Side-chain replacements in a minibinder against a MerR-type protein

The target was a bacterial HTH merR-type domain-containing protein. Its site comprised helices and loops rich in leucine and other nonpolar residues, interspersed with charged side chains.

Target sequence: MEKRNEDYSALLDVELLKKLVVGIGEVSRITGIPIRKIRYWEEKGIIQSQKDKEGTTRRYDYMNIKKILLIQEMLEEGFTLEASVKKVEKRLLTLNDMFKNLSNHLEDKSSNSEEK

Starting 94-residue minibinder: NSPEEEELKAELRRQVIIVIVKLLKDLDEAAILYSTGIAGTEEFLNKIFEFSKEINKLLRELMAAKTVEELKKTLEEAKETLKEIEELIKKAKQ

Here is the predicted structure of the unmutated complex.
Amino acid sequence: MEKRNEDYSALLDVELLKKLVVGIGEVSRITGIPIRKIRYWEEKGIIQSQKDKEGTTRRYDYMNIKKILLIQEMLEEGFTLEASVKKVEKRLLTLNDMFKNLSNHLEDKSSNSEEK
Amino acid sequence: NSPEEEELKAELRRQVIIVIVKLLKDLDEAAILYSTGIAGTEEFLNKIFEFSKEINKLLRELMAAKTVEELKKTLEEAKETLKEIEELIKKAKQ
């Protein structure tokens, strides 16, 4: 348990999720979205890349991949891109709050269990 | 390692990533079912915790895997976990 680095989701290891990074070509293959569209969504601020250490390759973490896939689901349901992005961003905020509550519940159980 | 083997490893990693992303989305759904009371039991919450631990394990295995056989093993484990969480969700919605 390596909680010292403040990556402390009791449910999911955020440090491991941060290592789930891929280049734009792999994002395209995973999501089925053409590279041009991925770049367009980034220009619009829908997703965010980070540069590798050489500063030449765009890398995308799991949160961006998840966001892309959720937006695709909304587009397939017939929503516009703008509406889909807003729906997904709201869903992600709600989920974050839910996971914080679940994590607190887990920590409370662990504290009670560890009391002798 | 041959170019063909390296391409196979890359494809297997991609497949594992896809399954893990699906698992994470299903974990989200399970959290919603718990939080909204549709499946608001302690037993269901404990299942959510168990799946989160399994997902962390799969991530560690993916990051550590160096061989085709290790990646195939991780992929099969991920697929089995996905089937299990989908059954959990399906039963919760009945």

All structures and binding effects were computed, so experiments might show something different. Each mutant was compared with the parent sequence, the best binder up to that point, and replacements were carried forward only where stated.

1. M63F, in binder helix 2, was predicted to improve binding. Methionine had touched only target Lys19, whereas phenylalanine also reached Leu16 and Leu20. The broad ring probably covered this nonpolar patch better, and it was kept.

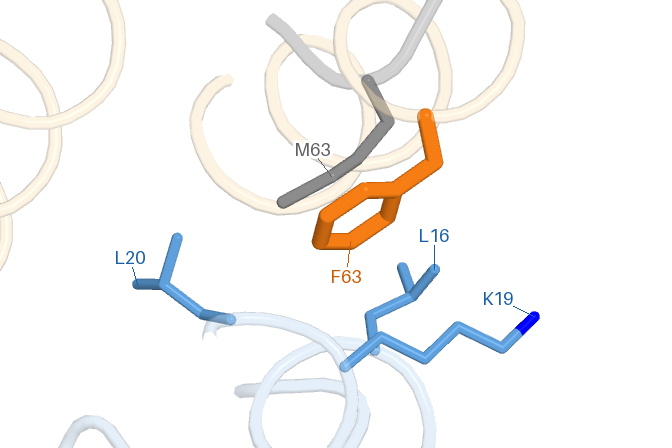
M63F beside target Leu16, Lys19 and Leu20, with the old side chain gray, the new one orange and target residues blue. Throughout, dashed lines are the polar contacts of just the one model drawn; a bond that most other predictions lack is treated as absent in the text.

2. E42K, F49K and S52A together scored level with the parent sequence. The binder lost a salt bridge to target Lys109, ring packing against Leu11 and Leu106, and hydrogen bonds to His105 and the Leu11 backbone. These helix 2 interactions appeared dispensable, although shifts elsewhere may have compensated.

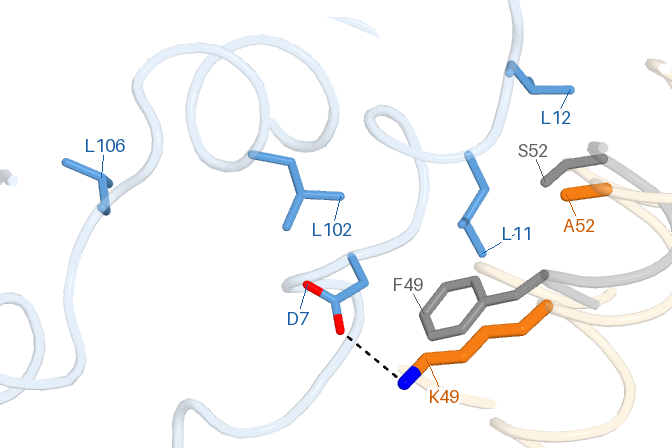
F49K and S52A near target Leu11, Leu12 and Leu106.

3. The mutant with K25Q, A31V and Y34F was expected to be a stronger binder and became the parent sequence. Gln25 traded a salt bridge with target Glu73 for contact with Leu69. Val31 reached target Met98 and Leu102 as well as Phe99, while Phe34 stayed against Leu102. Fuller nonpolar packing was a plausible cause, but no replacement was isolated here.

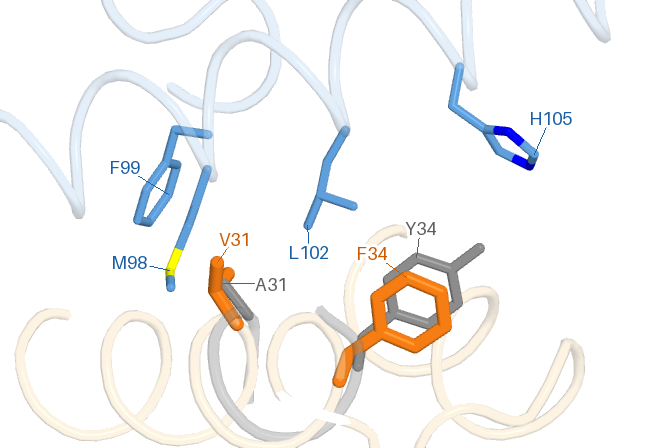
A31V and Y34F with target Met98, Phe99 and Leu102.

4. E42D left predicted binding essentially unchanged. The shorter acid lost the salt bridge to target Lys109 and only grazed His105, again suggesting that this charge pair mattered little.

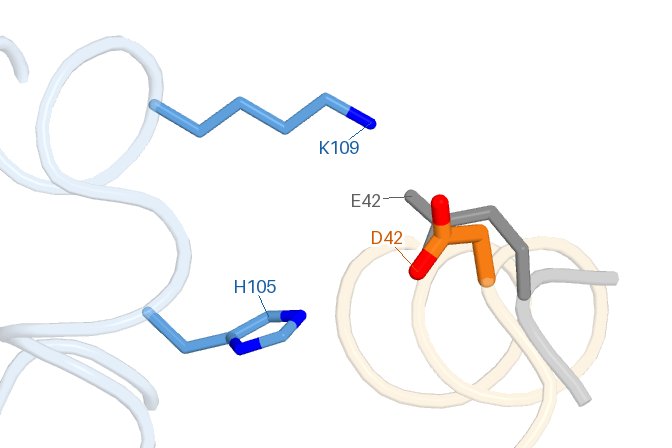
E42D near target His105 and Lys109.

5. E11I made no appreciable predicted difference. Glutamate had only brushed target Arg29, and isoleucine found no lasting partner.

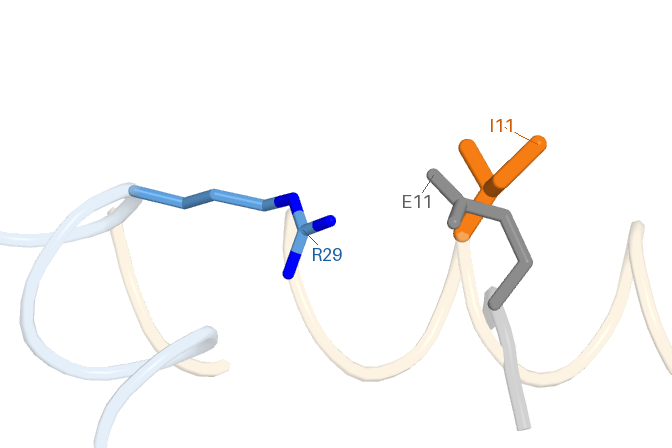
E11I near target Arg29.

6. Combining E11D, I17V and N56D was predicted to be neutral. Asp11 stayed off the target, and the smaller Val17 retained target Leu20 but lost Val22. Asp56 still hydrogen-bonded to the target backbone at Asp13 but not at Leu11, consistent with losing the amide donor.

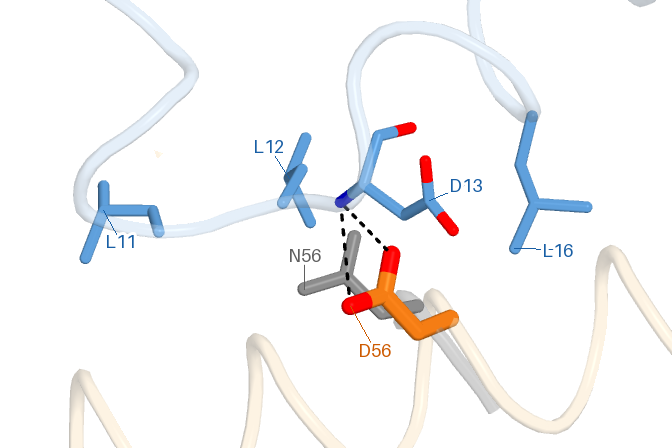
N56D beside target Leu11, Leu12, Asp13 and Leu16.

7. F49A scored about the same as the parent sequence. Removing the ring nearly abolished this position's contact with target Leu11 and Leu106. Binder Leu45 and Ile48 gained contact with target Leu106 and Leu102, respectively, perhaps offsetting the loss.

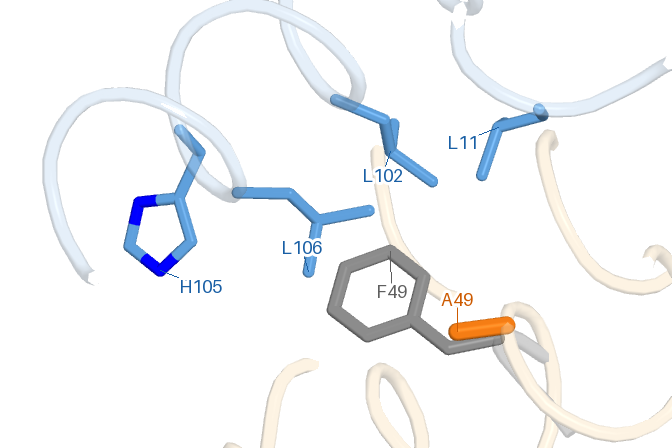
F49A with target Leu11, Leu102 and Leu106.

8. I18W, L24P and F63M together were predicted to impair binding severely. Trp18 still met target Ile30, but Pro24 lost target Leu17 while gaining Lys66, and Met63 lost target Leu16. Proline lacks the backbone hydrogen that a helix needs, so strain in binder helix 1 was a likely contributor, though L24P was not tested alone.

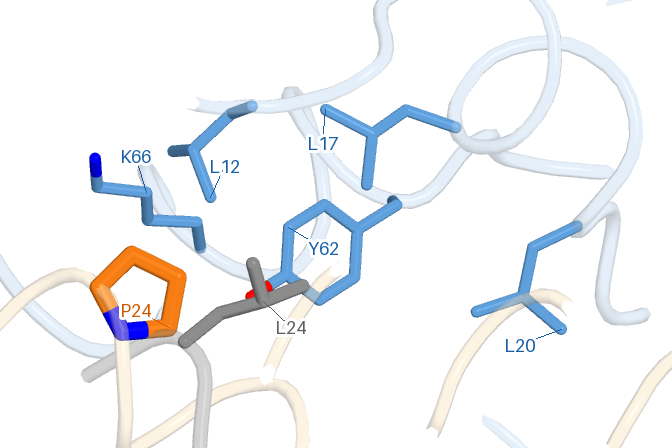
L24P among target Leu12, Leu17, Tyr62 and Lys66.

9. R14L scored above the parent sequence and was carried forward. Arginine had formed a salt bridge with target Glu26 but lay near the similarly charged Arg29. Leucine rested against both and reached Ile30. Relief of repulsion and added nonpolar contact presumably outweighed the lost bridge.

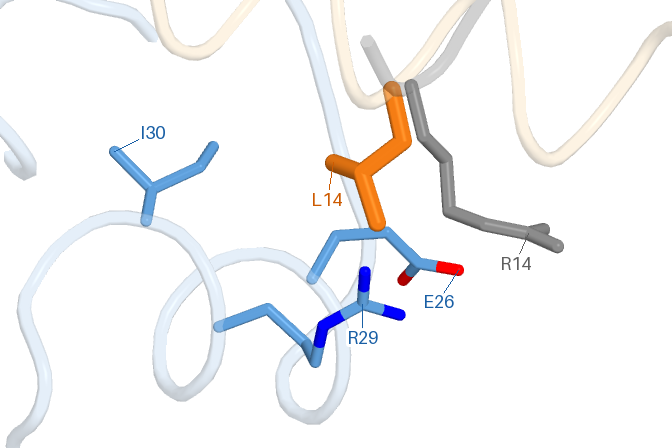
R14L beside target Glu26, Arg29 and Ile30.

10. Q25M had little predicted effect. Glutamine had contacted target Leu69, and methionine added Lys66 and Leu70, so wider contact alone was not enough.

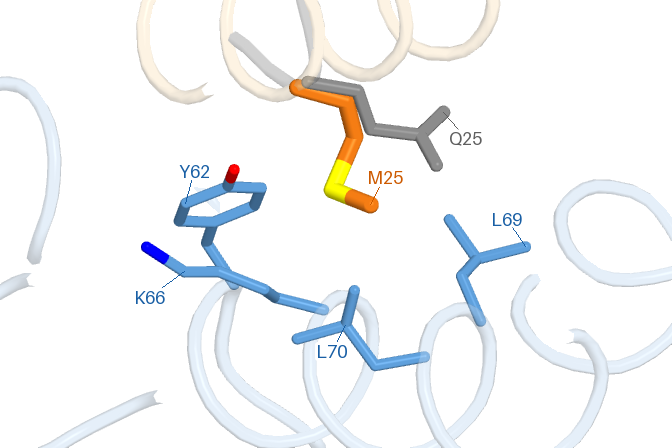
Q25M with target Lys66, Leu69 and Leu70.

11. F63D was predicted neither to strengthen nor to weaken binding. Aspartate gave up target Leu20 but kept Leu16 and formed a salt bridge with Lys19. Charge pairing apparently substituted for some of the ring's packing.

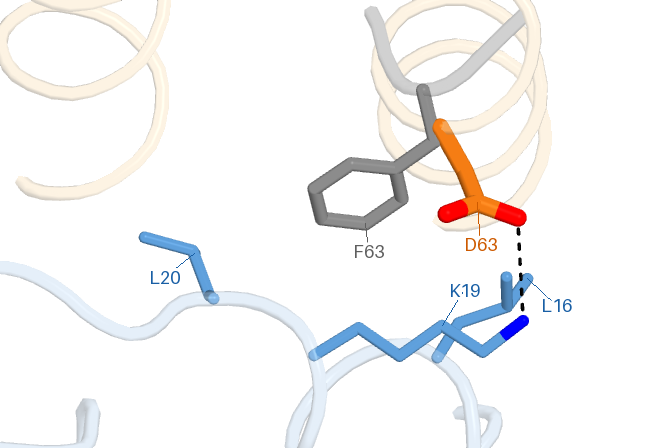
F63D beside target Leu16, Lys19 and Leu20.

12. With D28W, E29Y and I32Y, the mutant was expected to be a weaker binder. Trp28 gained target Asn96 and Phe99 but forfeited the salt bridge to Lys66. Tyr32 only skimmed target Leu95, where isoleucine had packed, and position 29 remained unengaged. The lost charge pair or a poor fit of the large rings could have been responsible.

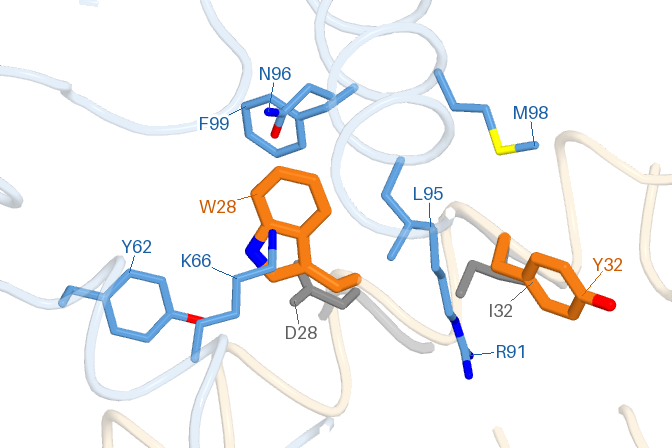
D28W and I32Y near target Lys66, Leu95, Met98 and Phe99.

13. L14F, A30V and F34Y jointly scored on a par with the parent sequence. Like leucine, Phe14 met target Glu26, Arg29 and Ile30, suggesting that either nonpolar side chain suited this patch. Tyr34 kept target Leu102, and position 30 had no stable partner before or after.

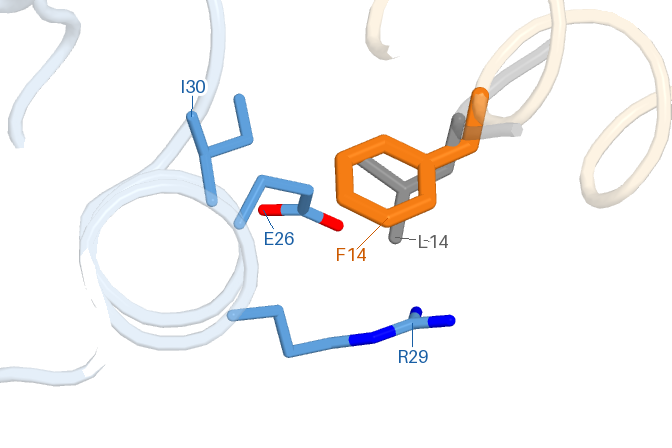
L14F with target Glu26, Arg29 and Ile30.

14. Predicted binding held steady with L24Y, S35M and R60V. Tyr24 preserved leucine's contacts with target Leu12, Leu17 and Tyr62, indicating room for a ring. Met35 extended from target Met98 to Leu102 and Val60 retained target Leu16, while some packing elsewhere was lost.

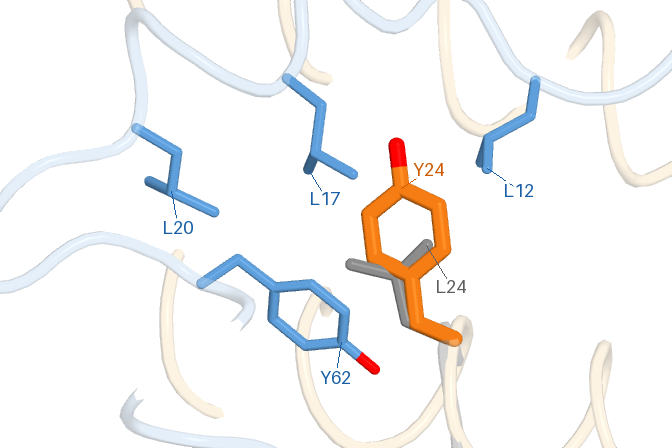
L24Y among target Leu12, Leu17 and Tyr62.

15. The V16A, F34Y and E54K mutant scored much like the parent sequence. Binder positions 16 and 54 remained outside the interface. Tyr34 lay against target Leu102 as phenylalanine had, so the hydroxyl again seemed unimportant.

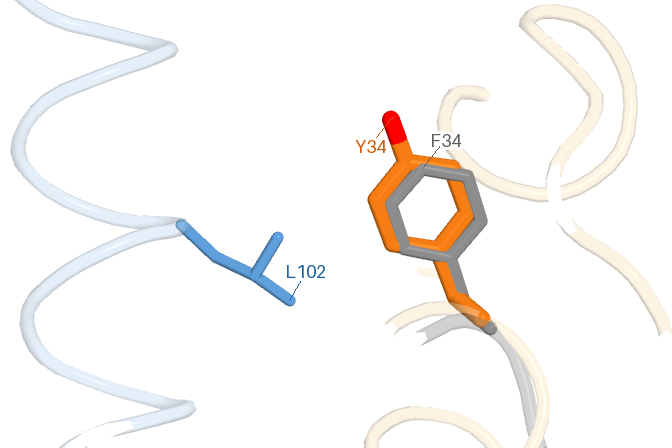
F34Y beside target Leu102.

16. E29N was expected to leave binding as it was. Neither the acid nor the amide engaged the target consistently.

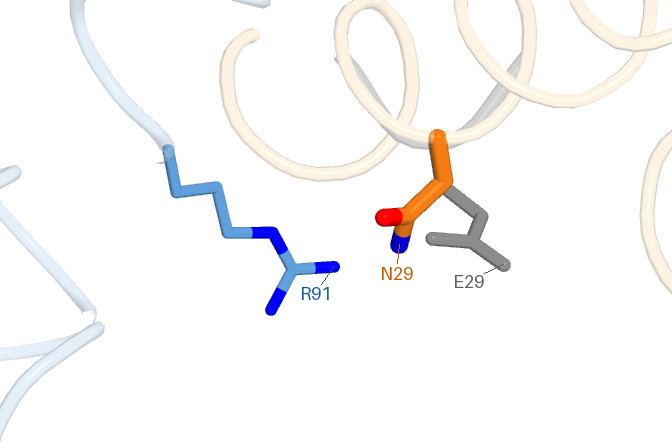
E29N near target Arg91.

17. L71I, in binder helix 3, scored close to the parent sequence. Both side chains lay away from the target.

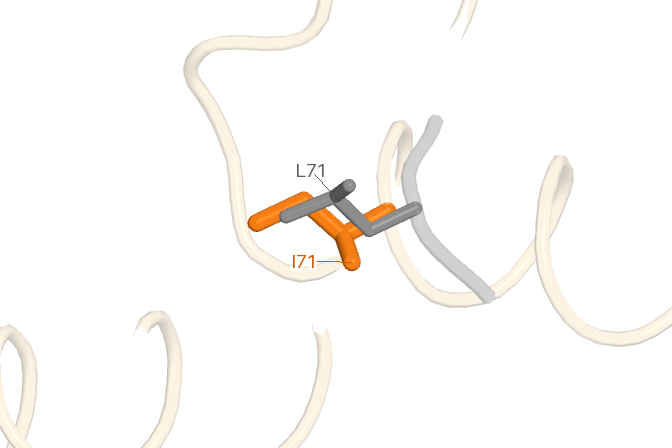
L71I, with no target residue near enough to be drawn.

18. V21W, L24W and S52L were together predicted to weaken binding. Each kept its earlier partners, with Trp21 adding target Lys66 and Leu69, Trp24 adding target Tyr8 and Lys66, and Leu52 adding target Leu12. However, binder Leu27 and Leu45 lost target Leu12 and Leu102, respectively. The extra bulk may have disturbed an already close fit.

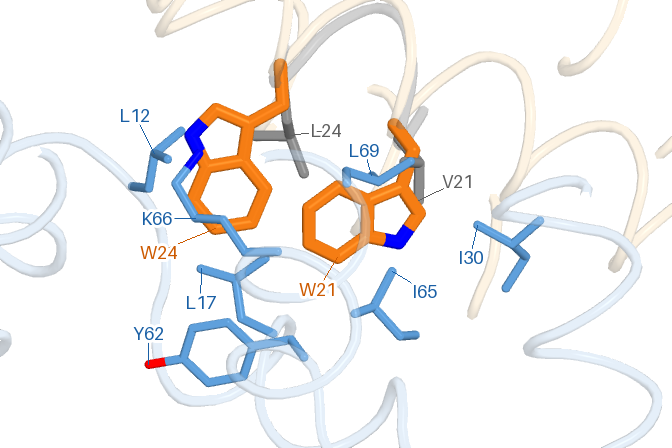
V21W and L24W among target Leu12, Ile30, Tyr62 and Lys66.

The best design was mutant 9, which carried R14L, K25Q, A31V, Y34F and M63F and scored far above the start, with a confidently predicted interface.

Final sequence: NSPEEEELKAELRLQVIIVIVKLLQDLDEAVILFSTGIAGTEEFLNKIFEFSKEINKLLRELFAAKTVEELKKTLEEAKETLKEIEELIKKAKQ

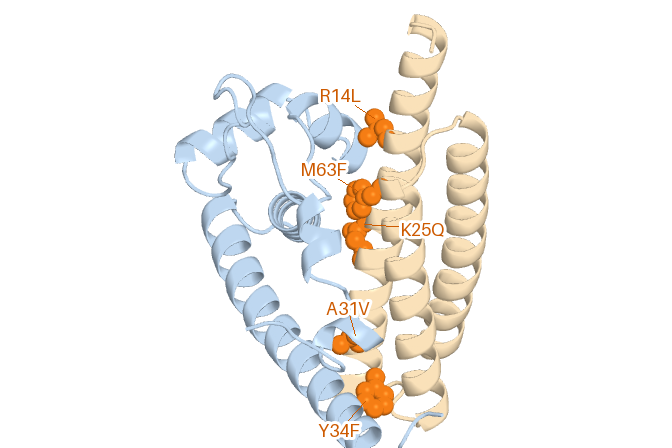
The final complex, with the target pale blue, the binder pale orange and side chains that differ from the start as orange spheres.

Overall, the predictions favored a largely nonpolar face built from two binder helices. On helix 1, Ile17, Ile18, Val21 and Leu24 covered the target surface around Leu17, Leu20, Ile30 and Tyr62. Binder position 14 did better with leucine than with arginine beside target Arg29, and also accepted phenylalanine. Binder Leu27, Val31, Ile32 and an aromatic residue at 34 met the target helix running from Leu95 to Leu102. Binder Asp28 paired with target Lys66, and position 25 accepted glutamine or methionine.

On helix 2, binder Ile55, Asn56 and Leu59 lay along target Leu11 to Leu20, and position 63 suited either phenylalanine or an aspartate paired with target Lys19. Binder positions 42, 49 and 52 were more forgiving. The predictions argued against proline at 24, paired tryptophans at 21 and 24, and large aromatic residues at 28 and 32, although each caution rested on a mutant with several replacements.